# A nanobody against a bacterial DUF4406 domain-containing protein

Target, a DUF4406 domain-containing protein from bacteria: MKIYIAGKITKCLNFKAKFGAAEEKLCAEGHIVMNPAVLPGRFDFDDYMHICYAMIDVCDAVYFLDNWQDSRGAKLEMEYSIASGKMVLFEAMQAENLGNMMI

Starting nanobody, numbered sequentially along the chain: QVQLQESGGGLVQAGGSLRLSCAASGSLISNDILGWYRQAPGKQRELVAAILPDGRTDYANSVKGRFTISRDNAANTVYLQMNSLKPEDTAVYYCNVLRKLSPNIIKTYWGQGTQVTVSS

The predicted pose of the binder on its target:
């Protein structure tokens, strides 16, 4: 599948390592990975959201890192992924809790 | 592995009521998160109402007190009762299933939509 990685970047000192480890795992499983952590810094929040929604659009699934609920951007990407009909993948075992997260 | 078919849309005068149905086939939806979304021309698809397997519900602020989501697991069907309809409620309404395939995987299923038009 083509998979976009979603997780906390802002105020996360090790975000490149977290996204890189997820990318390595997903590539080893035979997926094509879209990793937004490679984007250059110092653009506006809305610029990143515009770019990242386009990245999600071309993917089949979105892979949510275990820290995604601490990120405004990743929470918006969860809403966008559901509305866009993308498969939702979790690094952590969080599928059972999705309803609680939505309400 | 589930197919969703909405029905019950149509033209109604402001202040009127409609009841939407979404019949599921291919598998049971009793353990799934069910939802109604709507999309007006030129706008993003938005959540209207959701119902959890345990019966808890959530609604968009714009429809609270007017719309009611319900499920009938025996009929494999989800409903949206829409009362006190406004022209602003005009949209294509879609039903949605969020299904846990594993502890780490959610798959989303969509219906084809039903048009609701509220005239003033």
């Amino acid at each position: 599948m083509k998979i976009y990685i979603a997780g906390k970047i802002t105020k996360c000192l090790n975000f490149k390592a977290k996204f890189g480890a997820a990318e390595e795992k997903l590539c080893a499983e035979g997926h094509i990975v879209m990793n937004p952590a490679v984007l250059p810094g110092r653009f506006d929040f809305d610029d990143y959201m515009h770019i990242c929604y386009a990245m999600i659009d071309v993917c089949d699934a979105v892979y949510f890192l275990d820290n995604w609920q601490d990120s405004r951007g990743a929470k918006l990407e969860m809403e966008y992924s559901i509305a866009s009909g993308k498969m939702v993948l979790f690094e952590a075992m969080q599928a059972e809790n999705l309803g609680n997260m939505m309400i | 592995q589930v197919q969703l078919q909405e029905s019950g849309g149509g033209l109604v005068q402001a202040g009127g009521s409609l009841r939407l149905s979404c019949a599921a086939s291919g598998s049971l939806i009793s353990n799934d998160i069910l939802g109604w979304y709507r999309q007006a021309p030129g706008k993003q698809r938005e959540l209207v109402a959701a119902i959890l397997p345990d019966g808890r519900t959530d609604y968009a602020n714009s429809v609270k007190g007017r719309f009611t989501i319900s499920r009938d697991n025996a009929a494999n069907t989800v409903y949206l009762q829409m009362n006190s309809l406004k022209p602003e409620d005009t949209a294509v309404y879609y039903c949605n299933v969020l299904r846990k395939l594993s502890p780490n995987i959610i798959k989303t299923y969509w219906g084809q939509g039903t048009q609701v038009t509220v005239s003033s």

All structures and outcomes here are computed predictions, and none has been tested in the laboratory.

## CDR3 and CDR2 at the target's C-terminal end

Q: In CDR3, N104 pairs backbone to backbone with target F90, forms further hydrogen bonds to the main chain of F90 and A92, and touches M93. What does N104Y do?

A: It brings a predicted gain and enters the parent sequence, the best design so far. Tyrosine keeps the backbone pairing, gives up the other hydrogen bonds and lies against target E91, A92 and M93. Covering this loop with a broad ring seems worth more than those bonds.

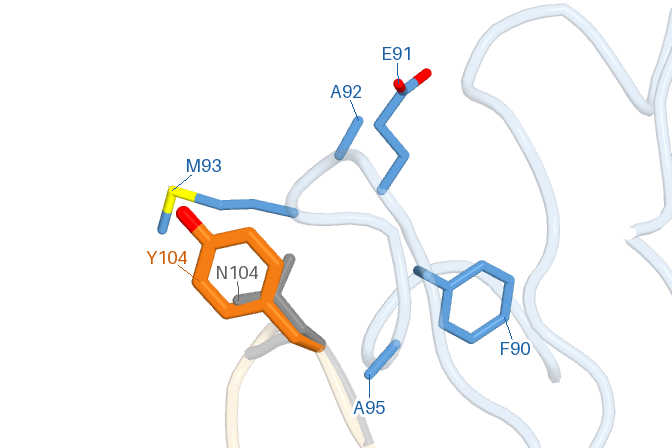
N104Y beside target F90, E91, A92 and M93, with the old side chain gray, the new one orange and target residues blue. In every panel, a dashed line is a polar contact in that particular model; the text counts only contacts that most of the models share.

Q: T57 in CDR2 only grazes target I103. How does T57L fare?

A: Computed binding goes down, so T57 stays. The leucine finds no lasting partner. Binder L52 loses target I103 while binder L47 picks it up, and binder I106 gains target F90. These exchanges do not clearly explain the loss.

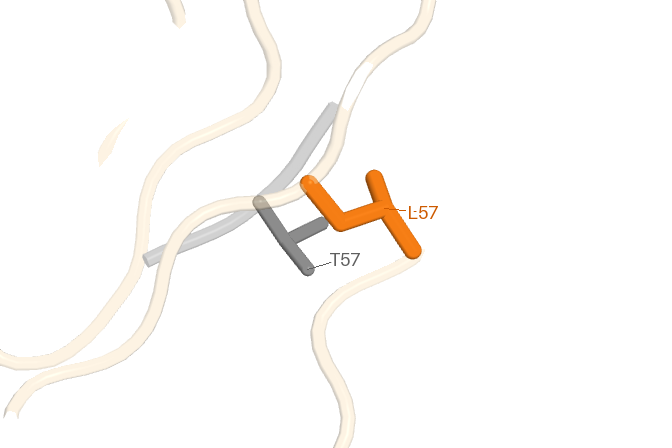
T57L, with no target residue near enough to draw.

Q: Y104 covers the target's E91–M93 loop, while binder I106 pairs with the backbone of target V88 and rests against A95 and L98. What follows from Y104V with I106T?

A: A large predicted loss follows, and neither mutation is kept. The nanobody can no longer be placed reliably. Removing the ring and making a hydrophobic contact more polar could each contribute.

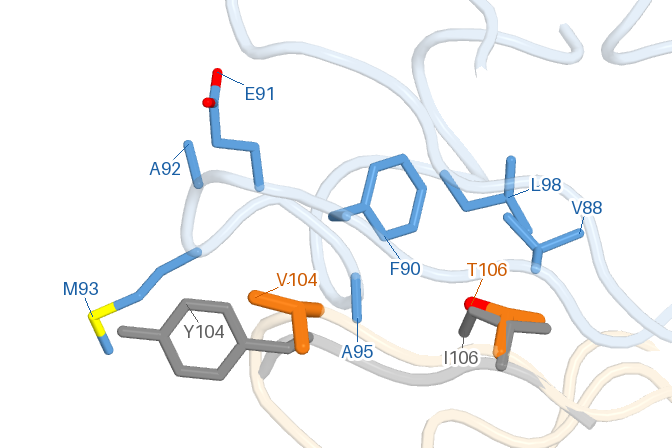
Y104V and I106T overlaid on the parent's pose, near target V88, F90, M93, A95 and L98.

Q: L52 in CDR2 touches target G99 and I103, and K100 in CDR3 touches target A95 and E96. What happens with L52I and K100A?

A: The variant is superior by the score and becomes the parent sequence. Both new residues keep the same partners, while binder I106 adds side-chain contact with target V88 and binder T108 loses target G85. A subtly better fit is possible, but neither mutation can be singled out.

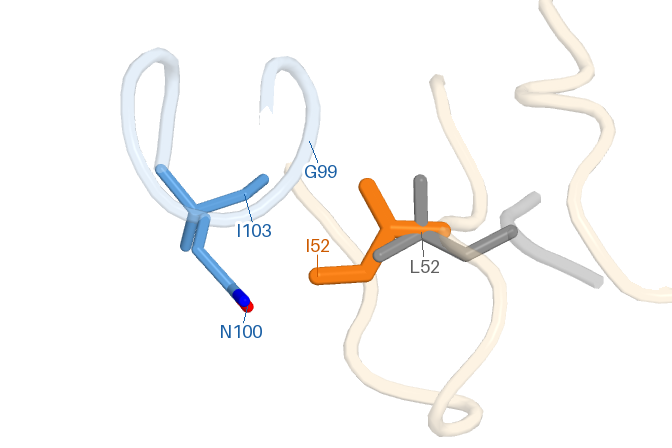
L52I beside target G99, N100 and I103.

## CDR3 along the target's strand and loop

Q: Binder I106 pairs with the backbone of target V88 and nestles among V88, A95 and L98. What is the effect of I106E?

A: Computed binding goes down sharply, no dependable pose emerges, and I106 stays. Glutamate would put a charge between the target's strand and helix, where nonpolar neighbors probably cannot compensate for the water it must shed.

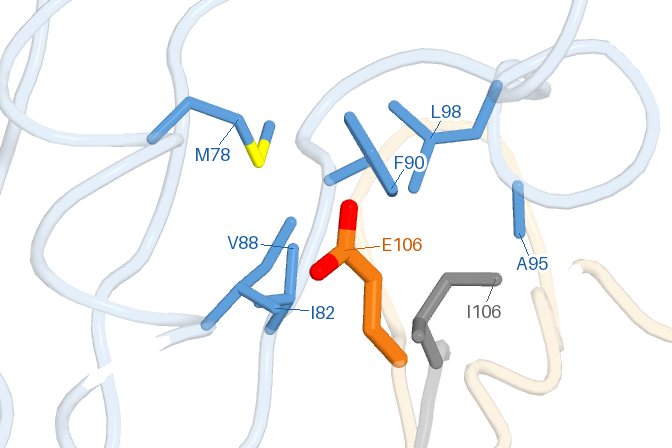
I106E overlaid on the parent's pose, among target I82, V88, F90, A95 and L98.

Q: Binder P103 touches target M93 and forms backbone hydrogen bonds with Q94 and A95, next to Y104 on the E91–M93 loop. How do P103G and Y104N fare together?

A: The pair is predicted to bind far worse and is dropped. Its placement on the target is uncertain. Glycine may loosen CDR3 just as the ring's contacts disappear.

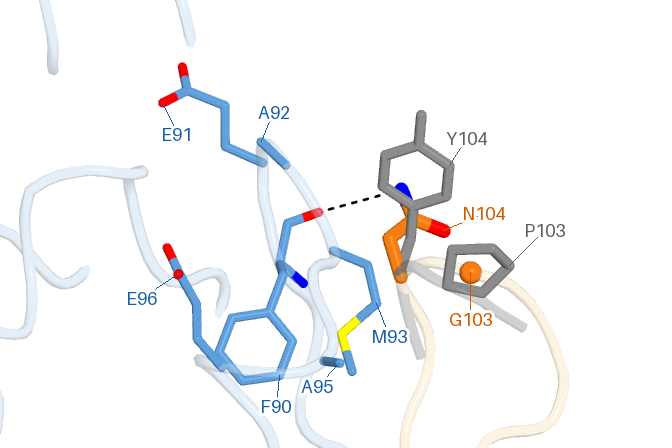
P103G and Y104N near target F90, E91, A92, M93 and A95.

## CDR2 and the flanks of CDR3

Q: D58 in CDR2 touches target I103, and T108 in CDR3 brushes target I82 and K86. What comes of D58R with T108S?

A: This is a better predicted binder, and both mutations join the parent sequence. R58 forms a salt bridge with target E79 and a hydrogen bond to the M102 backbone, while S108 remains marginal. Binder I33 gains target M102, and binder A100 loses target E96. A long, positive side chain plausibly suits position 58 better than a short, acidic one, though this step cannot divide the credit.

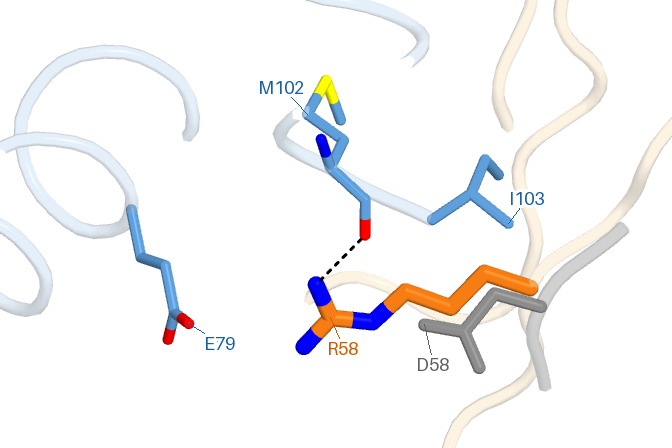
D58R with target E79, M102 and I103.

Q: Binder L98 in CDR3 sits against target I82 and M102, and Y104 covers the E91–M93 loop. What do L98I and Y104T do?

A: They give a large predicted loss and are discarded. I98 keeps the same partners. T104 retains the backbone pairing and touches target F90 and M93, but leaves E91 and A92. Lost loop coverage is a likely cause, though isoleucine's different branching may also matter.

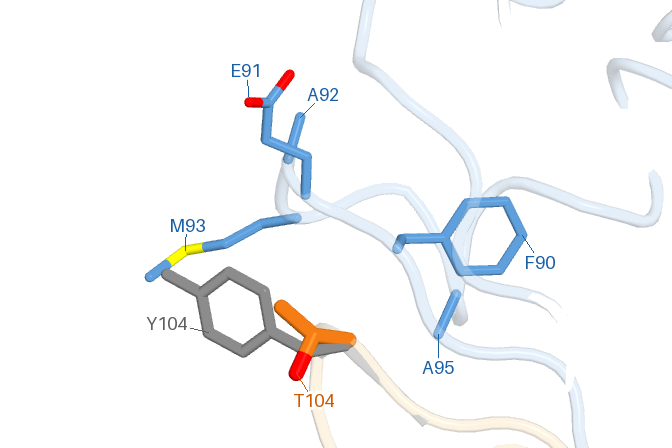
Y104T beside target F90, E91, A92 and M93.

Q: With Y104 still lying over target E91, A92 and M93, what does the reversion Y104N do by itself?

A: It is inferior by the score, so tyrosine remains. Asparagine restores the hydrogen bonds to the main chain of target F90 and A92, but rests only against M93. This mirrors the first step and supports the value of the ring.

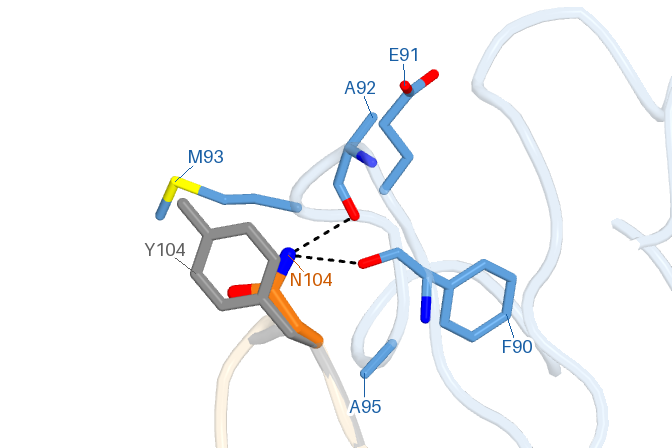
Y104N beside target F90, E91, A92 and M93.

Q: Binder R58 engages target E79 and the M102 backbone, while Y104 spans the E91–M93 loop. What about R58K with Y104F?

A: Computed binding is about level, and the parent sequence stands. F104 reproduces tyrosine's contacts, and K58 keeps the bond to M102 without the salt bridge. Unless the two effects cancel, neither the tyrosine hydroxyl nor that bridge appears essential.

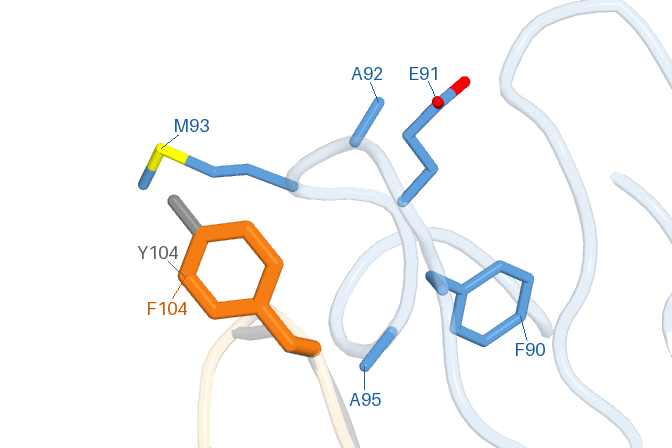
Y104F beside target F90, E91, A92 and M93.

## CDR1 and CDR3 at the target's helix and loop

Q: I33 in CDR1 touches target L98, G99 and M102, and the binder's own L98 touches target I82 and M102. How do I33N and L98K fare?

A: The variant is a much poorer predicted binder and is set aside. N33 hydrogen-bonds to the backbone of target L98 and still touches L98 and M102, but K98 hardly reaches the target. The pose shifts, and the binder loses the hydrogen bonds from R56 to target N100 and from R58 to target M102, along with W110's contact with target A83. Polar and charged groups probably fit this hydrophobic patch badly.

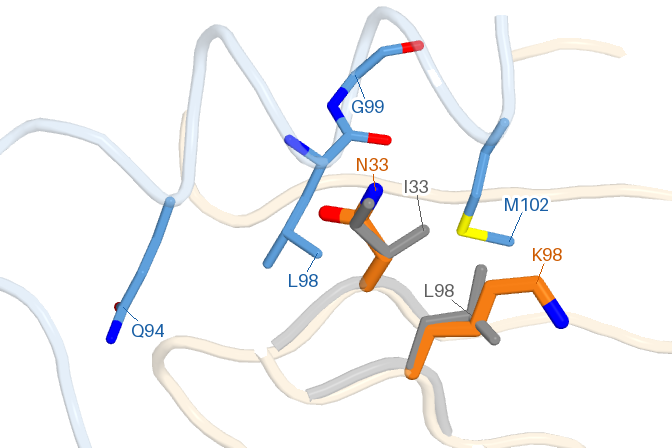
I33N and L98K near target L98, G99 and M102, with the old binder overlaid on the new pose.

Q: Binder P103 still touches target M93 and bonds to Q94 and A95, and Y104 still covers the loop. What do P103G and Y104N do in the current parent sequence, which carries R58 and S108?

A: Computed binding goes down, and the pair is dropped again. This time a pose forms with the backbone pairing intact, but G103 loses target M93, and N104 rests against F90 and M93 without covering E91 and A92. Since Y104N alone is a predicted loss, glycine's share is unclear.

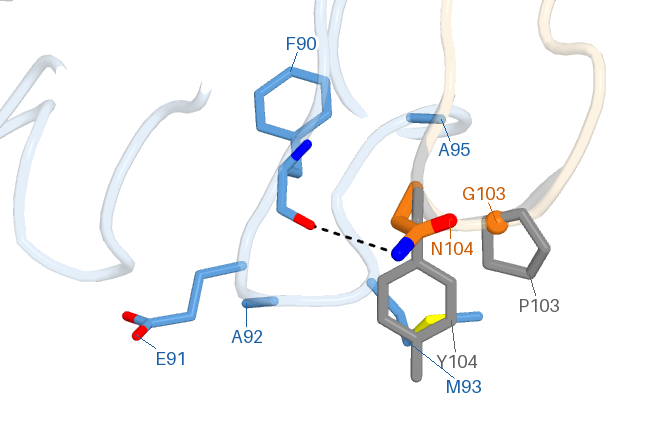
P103G and Y104N beside target F90, A92, M93 and A95.

Q: Binder I33 meets target L98, G99 and M102, and Y104 meets E91, A92 and M93. What results from I33L with Y104H?

A: The result is a predicted loss, and the parent sequence is unchanged. L33 touches only target G99, and binder L98 loses target M102. H104 touches target A92 and M93 and hydrogen-bonds to the main chain of F90, E91 and A92. Those bonds apparently cannot offset the thinner packing at the two sites.

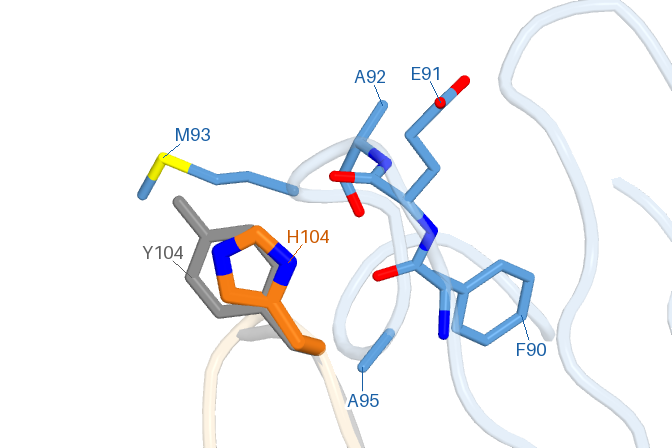
Y104H beside target F90, E91, A92 and M93.

Q: Binder A100 touches target A95, and Y104 lies along the E91–M93 loop. What happens with A100L and Y104K?

A: This variant is predicted to bind much worse and is not kept. L100 reaches target A95 and E96, while K104 touches F90, A92 and M93 and bonds to the E91 backbone. With contacts so well preserved, the size of the loss is hard to explain. Flexible lysine may replace a ring poorly, or leucine may crowd the helix.

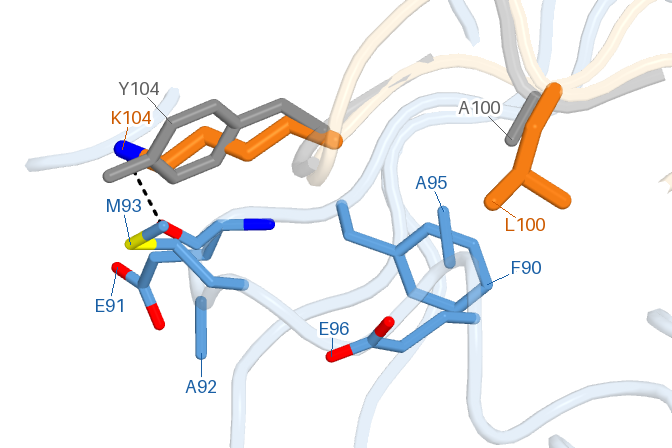
A100L and Y104K near target F90, E91, M93, A95 and E96.

Q: Binder I33 contacts target L98, G99 and M102, and binder L98 contacts target I82 and M102. What do I33M and L98Q do?

A: They are far inferior by the score, so both original residues stay. M33 keeps only target M102, and Q98 only target I82. The patch seems to need a close nonpolar fit, although either mutation could dominate.

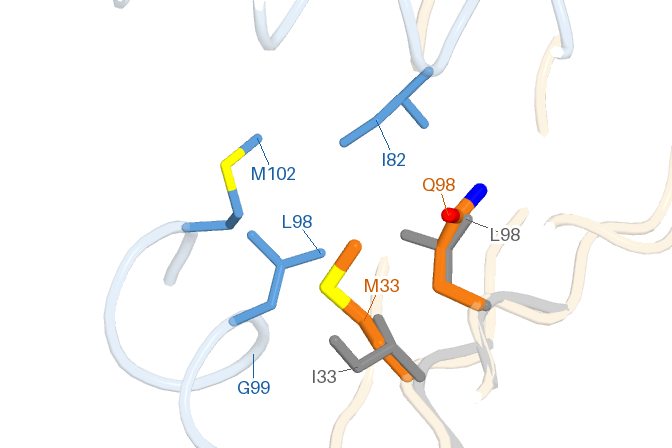
I33M and L98Q among target I82, L98, G99 and M102.

Q: Binder P103 touches target M93 and bonds to the Q94 and A95 backbone, while S108 skims target G85 and K86. How do P103A and S108T fare?

A: They make a poorer predicted binder and are left out. A103 keeps proline's partners and T108 stays peripheral, so the contacts offer little explanation. Proline's rigidity may help shape CDR3, but the change at 108 could also be responsible.

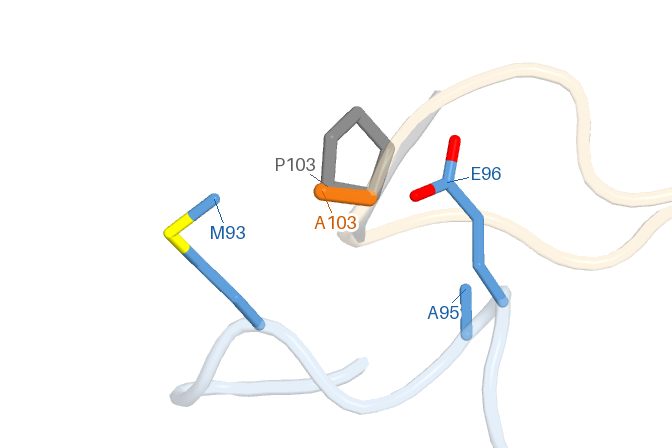
P103A beside target M93, A95 and E96.

## The whole interface

The best design comes from the seventh step and carries L52I, D58R, K100A, N104Y and T108S. It is predicted to bind far better than the starting nanobody, with a confidently modelled interface.

Final sequence: QVQLQESGGGLVQAGGSLRLSCAASGSLISNDILGWYRQAPGKQRELVAAIIPDGRTRYANSVKGRFTISRDNAANTVYLQMNSLKPEDTAVYYCNVLRALSPYIIKSYWGQGTQVTVSS

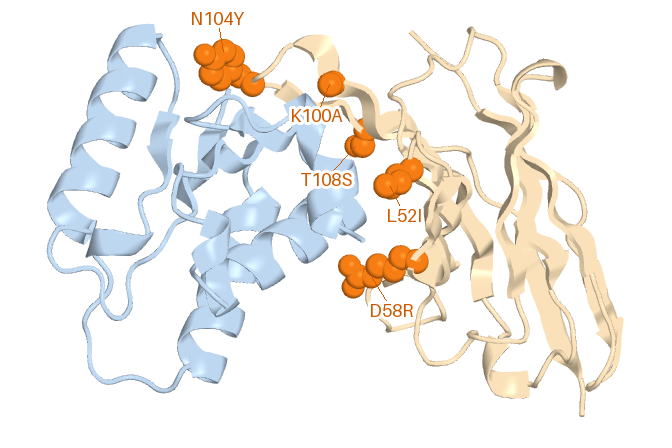
The final complex, with the target pale blue, the binder pale orange and side chains that differ from the start as orange spheres.

The predictions favor a CDR3 whose backbone pairs with target V88, F90, Q94 and A95 through binder positions 103, 104 and 106. Position 104 does best with tyrosine over the target's E91–M93 loop, and phenylalanine appears comparable. Position 106 favors a hydrophobic side chain such as isoleucine among target V88, A95 and L98. Proline at 103 is the safer choice, and binder I105, never varied, covers target M87 and L89.

On the target's helices, the predictions favor binder I33 and L98 around target I82, L98, G99 and M102, though they are only ever varied alongside other mutations. The best design also places I52 against target G99 and I103, a small alanine at 100 against target A95, and a long, positive residue at 58 within reach of the target's M102 backbone. Binder R56 bonds to target N100, and framework Y37, Q44 and W110 meet the target around Y80, A83 and G85.

The predictions disfavor a charge at 106, polar replacements at 33 and 98, leucine at 57, and trading the ring at 104 for extra hydrogen bonds.